Mutating a minibinder against a Hymenoscyphus SGNH esterase domain protein

The target is an SGNH hydrolase-type esterase domain-containing protein from Hymenoscyphus, represented by this sequence: MTENYPSPASGHTKKKSLKILCFGDSLTEGYTNWGMIYKPYSATLRNMLENGLNSPNSDEKKNDDGVRGGTGKDVKEWDIEITTKGVSGQLVRDMEKRMRGLYQPPKLYTHIIFLAGTNDLGHRRPSFDILTDIKSTLSIPLATGTKVLLMTIPECGSRATWLDQNRDVVNEGLKEWAGDNEDIEIFDLHAAIPYHSLSDSEQERLWDDGLHFTEAGYEKIGTLLGERILSILQERPGWYD

The starting design is a 76-residue minibinder: DDDDDDDEIRRLFRRALEILYEIYLFFPDDDGDDDFDFLKYMVRKLLDYFKKLYGDNDDLREIADEFIEEVRRERR

The two are predicted to dock like this:
């Protein structure tokens, strides 16, 4: 009698797992073209991480019989799940409740990428209150050992001095907090994709309406985030547990 | 049915106006937009964009007018 064994009884390969929650507002949702297009940075980020973590050969080998190793038979080392949860227009003061709803067993994440606070700046909320609400919101995942990649708040098309000053206070506070917490890493989006120092053609390519990115802008964010995460994983092995 | 399509277009337009308001809060500066010229300009661009995509729609102009008036009332 040929028994029908559960084929995957030993199928519990020791895959490393990245369960990433991309949490924020419209800049996480990927809002562009007046809401006719959504291009979240998480889509490009997924491709970056799959290619960087699960490619057995980053380049094809071509000079030994033309046979590439691992064609069609690779066992992926990493199980990568990315969940995107942005809410356009949401203020950070309202995000703690949404985080509690998302952060319940059995759906615990290994990592959170957080980008929010620009709407709070536009609503003239004090920088201290914005920082407090970010810390309160992220305290939920941090209490479970979740790692945080904290993004600084980017520029926008406005040249208002009050806005730049308040954004700088929040962003400085984020960097200080990350420096004091080994579970928090920074991605400095504010520096990585400026607005006002770009040439006109780069500004037009990356920025849509003065607040939101174009599809190309969101793709660039995802690319740079992917590079940042790959670098962190290389240098800090315990950051992905 | 054309009623379902018109409902979706109005929904998309109202959502775009909500985000347009969030952008507007960054512009103008503390001096404000006393005549609402910048707001009207942004709304005009949005209407033109929807006209390009979906054709003329008198409902959208009415919705935009209501939006501008609501912003005016909030500013006092």
């Amino acid at each position: 009698m040929t028994e029908n064994y559960p084929s995957p009884a030993s199928g519990h390969t020791k895959k490393k797992s990245l369960k990433i929650l991309c949490f924020g507002d419209s800049l996480t949702e990927g809002y562009t073209n007046w809401g006719m297009i959504y291009k979240p940075y998480s889509a490009t980020l997924r491709n970056m991480l799959e290619n960087g973590l699960n490619s057995p050969n980053s380049d094809e080998k071509k000079n030994d019989d033309g046979v590439r190793g691992g064609t069609g038979k690779d066992v992926k080392e990493w199980d990568i799940e990315i969940t995107t949860k942005g809410v356009s227009g949401q203020l950070v003061r309202d995000m703690e409740k949404r985080m509690r709803g998302l952060y319940q067993p059995p759906k615990l994440y290994t990592h959170i990428i957080f980008l929010a606070g620009t709407n709070d700046l536009g609503h003239r909320r004090p920088s201290f209150d914005i920082l407090t609400d970010i810390k309160s919101t992220l305290s939920i995942p941090l209490a479970t050992g979740t790692k945080v990649l904290l993004m600084t708040i980017p520029e926008c098309g406005s040249r208002a001095t009050w806005l730049d000053q308040n954004r700088d206070v929040v962003n400085e506070g984020l960097k200080e907090w990350a420096g004091d917490n080994e579970d928090i890493e920074i991605f400095d989006l504010h520096a990585a994709i400026p607005y006002h120092s770009l040439s006109d053609s780069e500004q037009e390519r990356l920025w849509d309406d003065g607040l939101h990115f174009t599809e190309a802008g969101y793709e660039k964010i995802g690319t740079l985030l992917g590079e940042r995460i790959l670098s962190i994983l290389q240098e800090r092995p315990g950051w992905y547990d | 049915d054309d009623d379902d399509d018109d409902d979706e277009i109005r929904r998309l337009f109202r959502r775009a106006l909500e985000i347009l308001y969030e952008i507007y809060l960054f512009f103008p500066d503390d001096d404000g937009d006393d005549d609402f010229d910048f707001l009207k300009y942004m709304v005009r661009k949005l209407l033109d964009y929807f006209k390009k995509l979906y054709g003329d729609n008198d409902d959208l102009r009415e919705i935009a007018d209501e939006f501008i008036e609501e912003v005016r009332r909030e500013r006092r």

All structures and binding effects described here are inferred by computation, not measured.

At one end of the site, target Trp34 and Met36 offer hydrophobic side chains to the binder's first and second helices. The first helix continues past target Leu211 and His212 toward Gly122, His123 and the loop bearing Cys156 and Ser158. Each trial mutates the running best, initially the starting design, and is compared with it.

Trial 1 combines R15K and F26L, and predicted binding is greatly improved. Both sit in the first helix. Binder Arg15 forms a salt bridge with target Glu29, whereas Lys15 has no lasting partner. Binder Leu26, like the phenylalanine, rests against target Gly122, Cys156, Leu163 and Leu211 and makes a backbone hydrogen bond to Ser158. The smaller leucine may fit this hydrophobic patch more comfortably, but neither mutation can be credited alone. Both are carried forward.

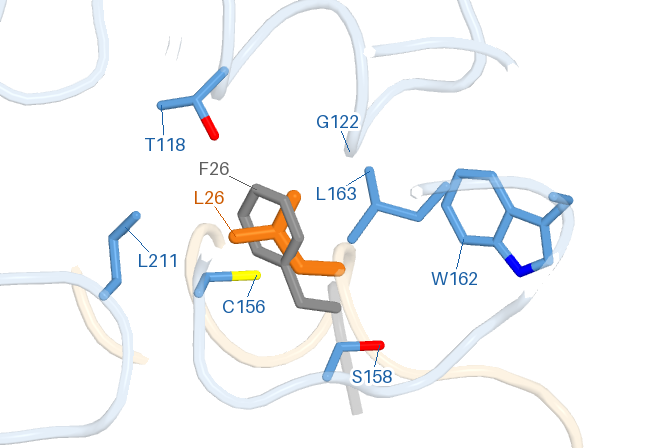
F26L is shown near target Gly122, Cys156, Leu163 and Leu211, with the old side chain gray, the new one orange and target residues blue. Dashes in these pictures mark polar contacts in a single prediction; the text goes by what most predictions agree on, which may be fewer bonds.

Trial 2 makes I23L, which is expected to hurt. In the binder's first helix, Ile23 touches target Asp209, Leu211 and His212. Leucine, the same size but branched farther from the backbone, loses His212. Shape seems to matter here, even with the salt bridge to target Glu29 restored through binder Lys15.

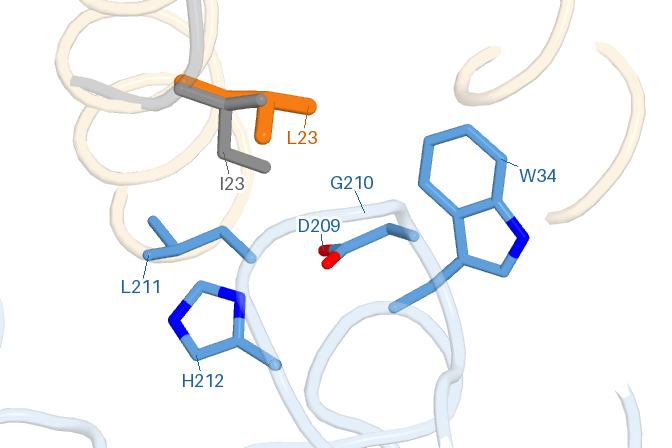
I23L is shown beside target Asp209, Leu211 and His212.

Trial 3 pairs L20F with the reversion L26F, for a large predicted loss. Binder Leu20 ordinarily lies against target Trp34, and Leu26 against the patch around target Leu211. The mutant cannot be placed reliably on the target, so crowding by the rings is only a guess.

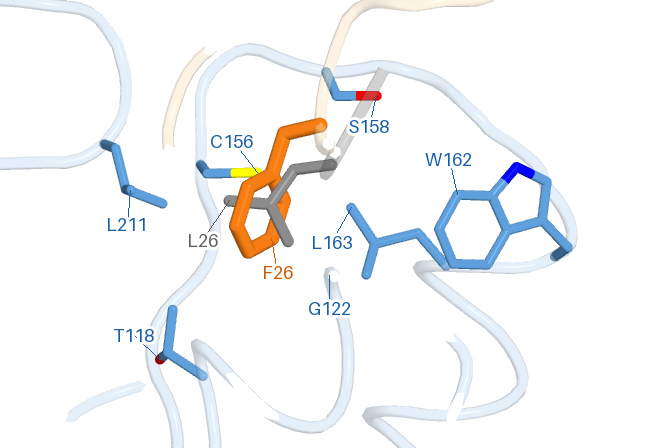
L26F is shown among target Gly122, Cys156, Leu163 and Leu211.

In trial 4, L25M and Y49Q give a design predicted to bind far more weakly. Binder Met25, in the first helix, keeps leucine's contacts with target Gly122 and His123 and adds a backbone hydrogen bond to Arg124. In the second helix, Gln49 keeps tyrosine's contact with target Trp34 and hydrogen-bonds to Asn33 but leaves Met36, as does binder Leu12. Poorer cover of that methionine may contribute, though the mutations' effects cannot be separated.

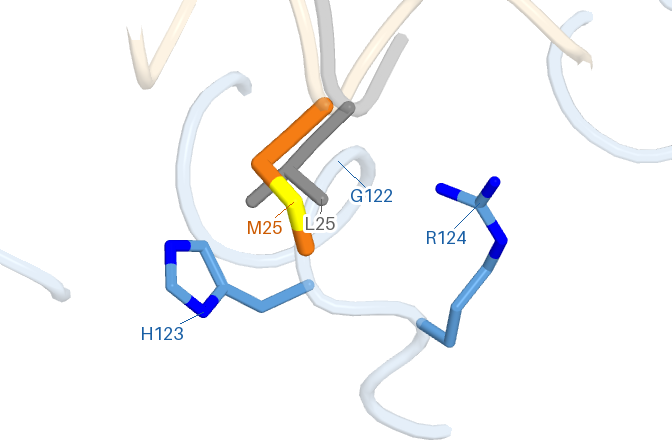
L25M is shown beside target Gly122, His123 and Arg124.

Trial 5 joins L20F and I23L, and the predicted effect is strongly negative. No dependable binding geometry emerges to show what becomes of the contacts with target Trp34 and the Leu211 loop. Since I23L alone costs less, binder Phe20 probably adds a penalty.

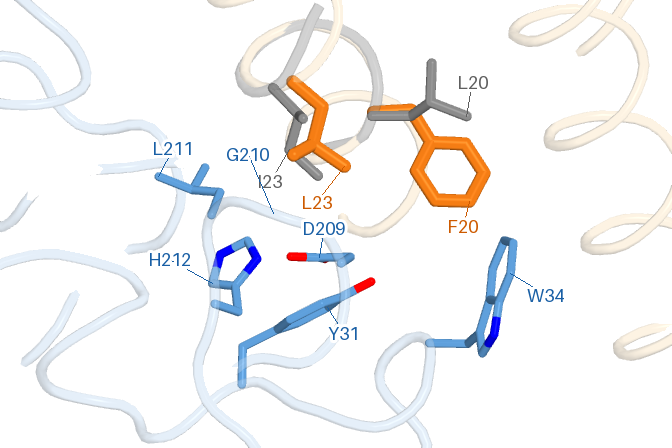
I23L and L20F are shown with target Trp34, Asp209, Leu211 and His212.

Trial 6 tries L26I, and predicted binding is sharply reduced. Binder Ile26 retains target Cys156, Leu211 and the backbone bond to Ser158, but gives up Gly122 and Leu163. Binder Leu12 also leaves target Met36. Branching next to the backbone may keep isoleucine from filling the space as leucine does.

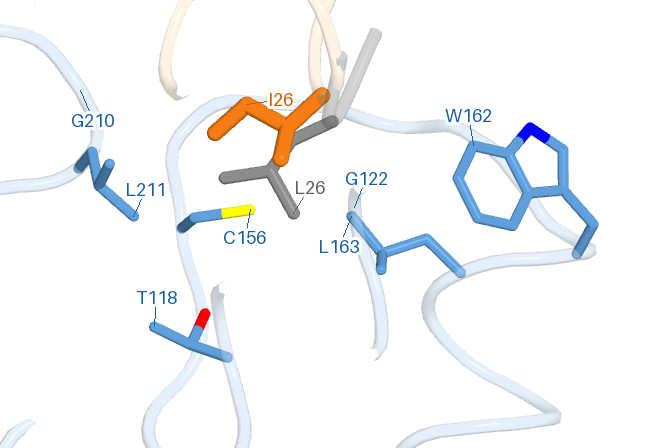
L26I is shown among target Gly122, Cys156, Leu163 and Leu211.

Trial 7, L25Y, is expected to hurt considerably. Binder Leu25 lies on target Gly122 and His123, where glycine's lack of a side chain allows a close approach. Tyrosine may be too bulky there, but its modelled position is too uncertain to tell.

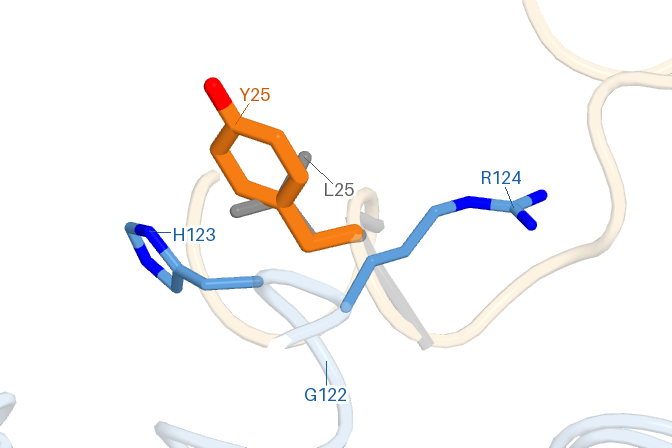
L25Y is shown with target Gly122, His123 and Arg124.

Trial 8 introduces L46S and brings a large predicted loss. In the binder's second helix, Leu46 presses against target Trp34, while serine instead hydrogen-bonds to that residue's backbone. Binder Lys45 gains contact with the tryptophan, and binder Leu12 loses target Met36. The new bond apparently cannot repay the lost hydrophobic packing.

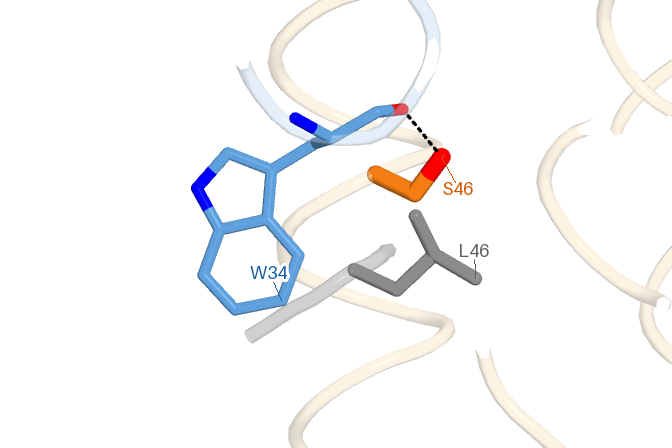
L46S is shown next to target Trp34.

With E22N, trial 9 is predicted to bind more weakly. Glu22, in the binder's first helix, hydrogen-bonds to target His123, and so does asparagine. The contacts do not explain the loss, although glutamate's charge or reach could matter.

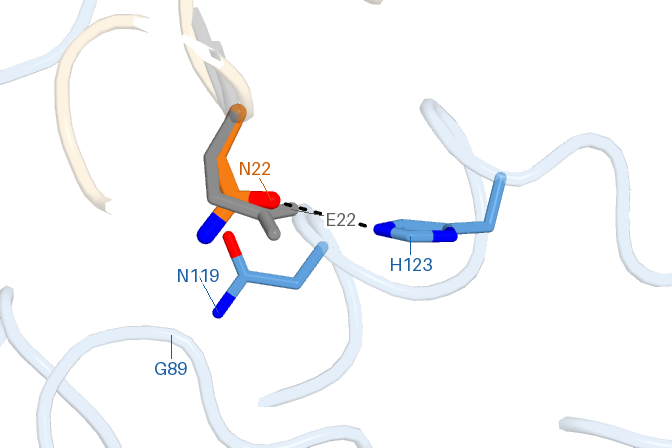
E22N is shown near target Gly89, Asn119 and His123.

Trial 10 combines L12P and L26I, with a negative predicted effect. Binder Leu12 rests on target Met36, which proline only grazes, and proline also tends to disrupt helices. Binder Ile26 again loses target Gly122 but now keeps Leu163, while binder Glu22 gains target Gly89 and Asn119. These differences may explain why the loss is milder than with L26I alone.

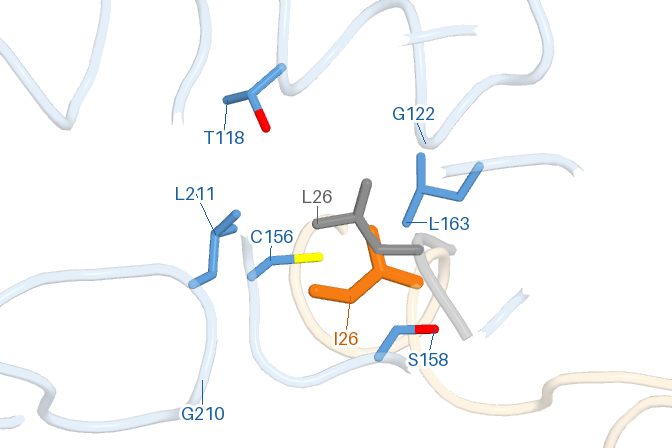
L26I is shown with target Gly122, Cys156, Ser158, Leu163 and Leu211.

Trial 11 makes E74L, and predicted binding is improved. Position 74 lies in the binder's third helix, where neither glutamate nor leucine keeps in touch with the target. Direct contacts therefore offer no explanation, though the binder's own fold or overall charge might be involved. Leu74 joins Lys15 and Leu26 in the running best.

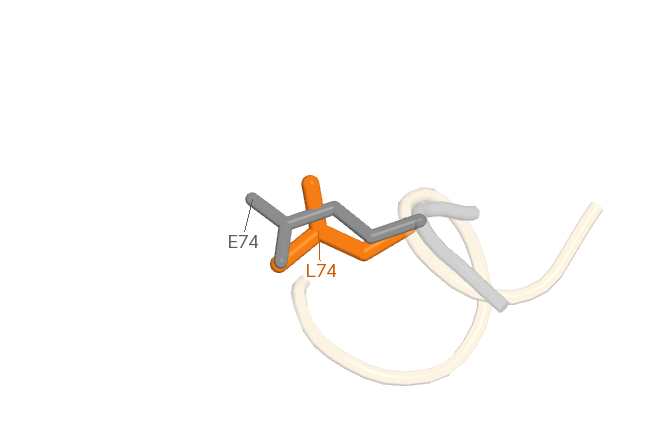
E74L is shown with no target residue near enough to draw.

Trial 12 applies E22N to this new running best, and the predicted loss is large. Once again, both side chains hydrogen-bond to target His123. The direction agrees with trial 9, but the contacts account for neither the loss nor its greater size.

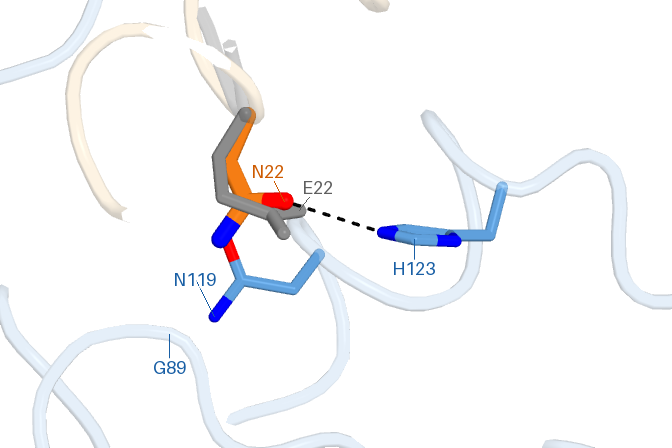
E22N is shown beside target Gly89, Asn119 and His123.

Trial 13, L53R, leaves predicted binding essentially unchanged. Leucine and arginine both lean on target Met36 from the binder's second helix, so the hydrocarbon stem of arginine can probably stand in for leucine. The running best keeps Leu53.

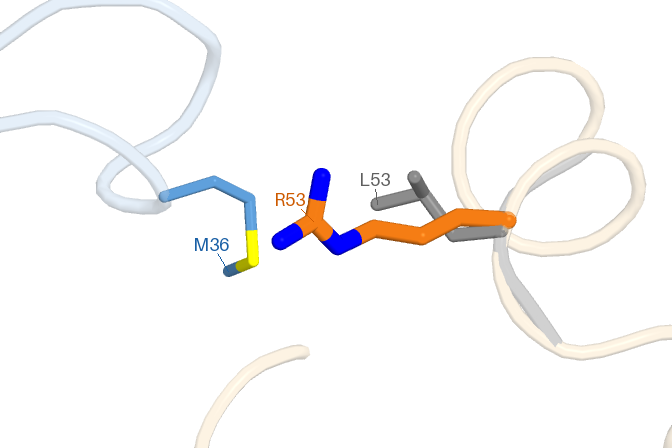
L53R is shown next to target Met36.

Trial 14 makes L25N, whose predicted effect is strongly negative. In the running best, binder Leu25 touches target Gly122 and His123 and makes a backbone hydrogen bond to Arg124. Asparagine keeps only Gly122. Binder Ile19 also loses target Ser88, and binder Ile23 loses target His212, suggesting that leucine helps seat this whole stretch of helix.

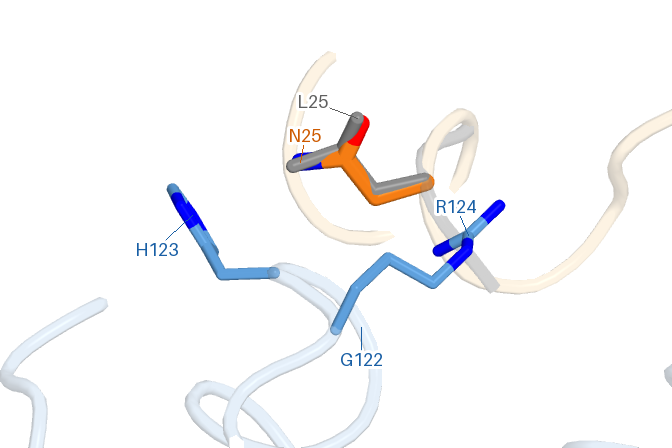
L25N is shown beside target Gly122, His123 and Arg124.

Trial 15 pairs E18L with I23M, and together they are expected to hurt. In the binder's first helix, Leu18 reaches target Gly89, where glutamate has no stable contact. Binder Met23 keeps target Asp209 and Leu211 but cedes His212 to binder Ile19. Binder Leu12 and Leu26 also lose target Met36 and Cys156, respectively. The change at position 23 echoes trial 2, although either mutation could be responsible.

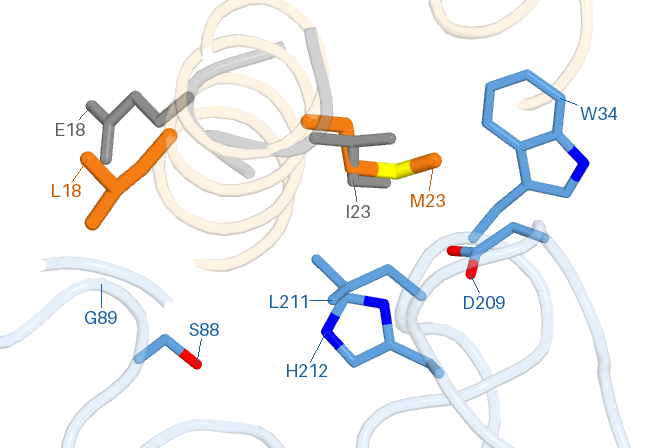
I23M and E18L are shown with target Gly89, Asp209, Leu211 and His212.

In trial 16, Y49A and L53R reduce predicted binding. Binder Tyr49 spans target Asn33, Trp34 and Met36, a surface that alanine scarcely reaches. Binder Arg53 stays on target Met36, while binder Leu12 leaves it. Because L53R alone is about neutral, removing the tyrosine ring is the likely cause.

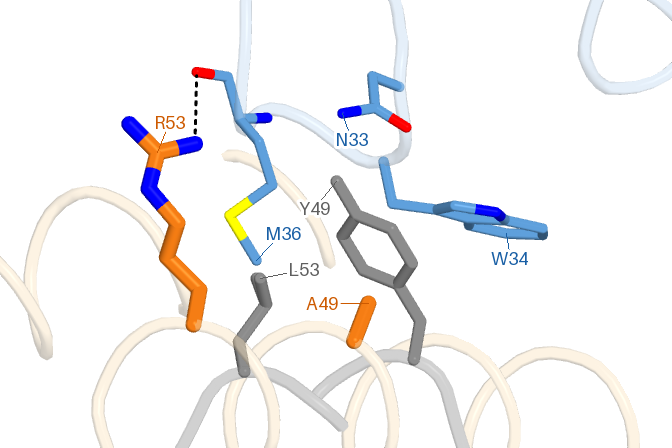
Y49A and L53R are shown near target Asn33, Trp34 and Met36.

Trial 17 combines D48K and Y49K, for a predicted loss. Binder position 48, in the second helix, has no steady partner on the target with either charge. Binder Lys49 hydrogen-bonds to target Asn33 and touches Trp34 but misses Met36, much as glutamine does. Binder Leu12 and Met42 lose target Met36 and Trp34, respectively. This fits a preference for a broad ring at position 49, though D48K may contribute.

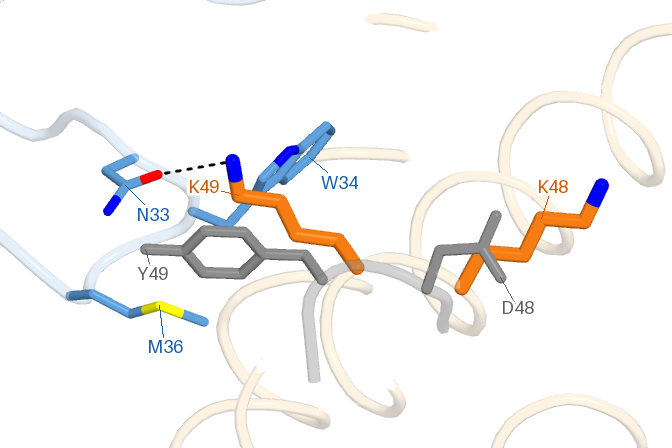
Y49K and D48K are shown near target Asn33, Trp34 and Met36.

The best design overall comes from trial 11, carries R15K, F26L and E74L, and is predicted to bind much more tightly than the start. Its sequence is: DDDDDDDEIRRLFRKALEILYEIYLLFPDDDGDDDFDFLKYMVRKLLDYFKKLYGDNDDLREIADEFIEEVRRLRR

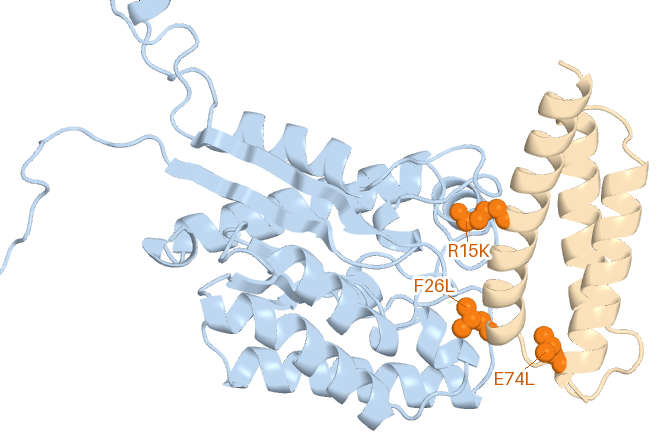
The whole final complex is shown with the target pale blue, the binder pale orange and the side chains from R15K, F26L and E74L as orange spheres.

Against this target, the predictions favor a first helix with closely fitted aliphatic side chains: binder Ile23 against target Leu211 and His212, binder Leu25 against target Gly122 and His123, and binder Leu26 among target Gly122, Cys156, Leu163 and Leu211. Facing target His123, they prefer glutamate to asparagine at binder position 22. They also favor hydrophobic cover over target Trp34 and Met36, supplied by binder Leu12, Leu20, Leu46 and Tyr49, while binder position 53 tolerates arginine. Binder Leu74 is favored without a lasting target contact, and Lys15 is supported only in company with Leu26.

The predictions argue against changing the branching at binder positions 23 and 26, placing tyrosine or asparagine at 25 or, probably, phenylalanine at 20, and trading hydrophobic packing for hydrogen bonds around target Trp34. A salt bridge to target Glu29 appears dispensable, since it returns in several designs predicted to bind more weakly and is absent from the best.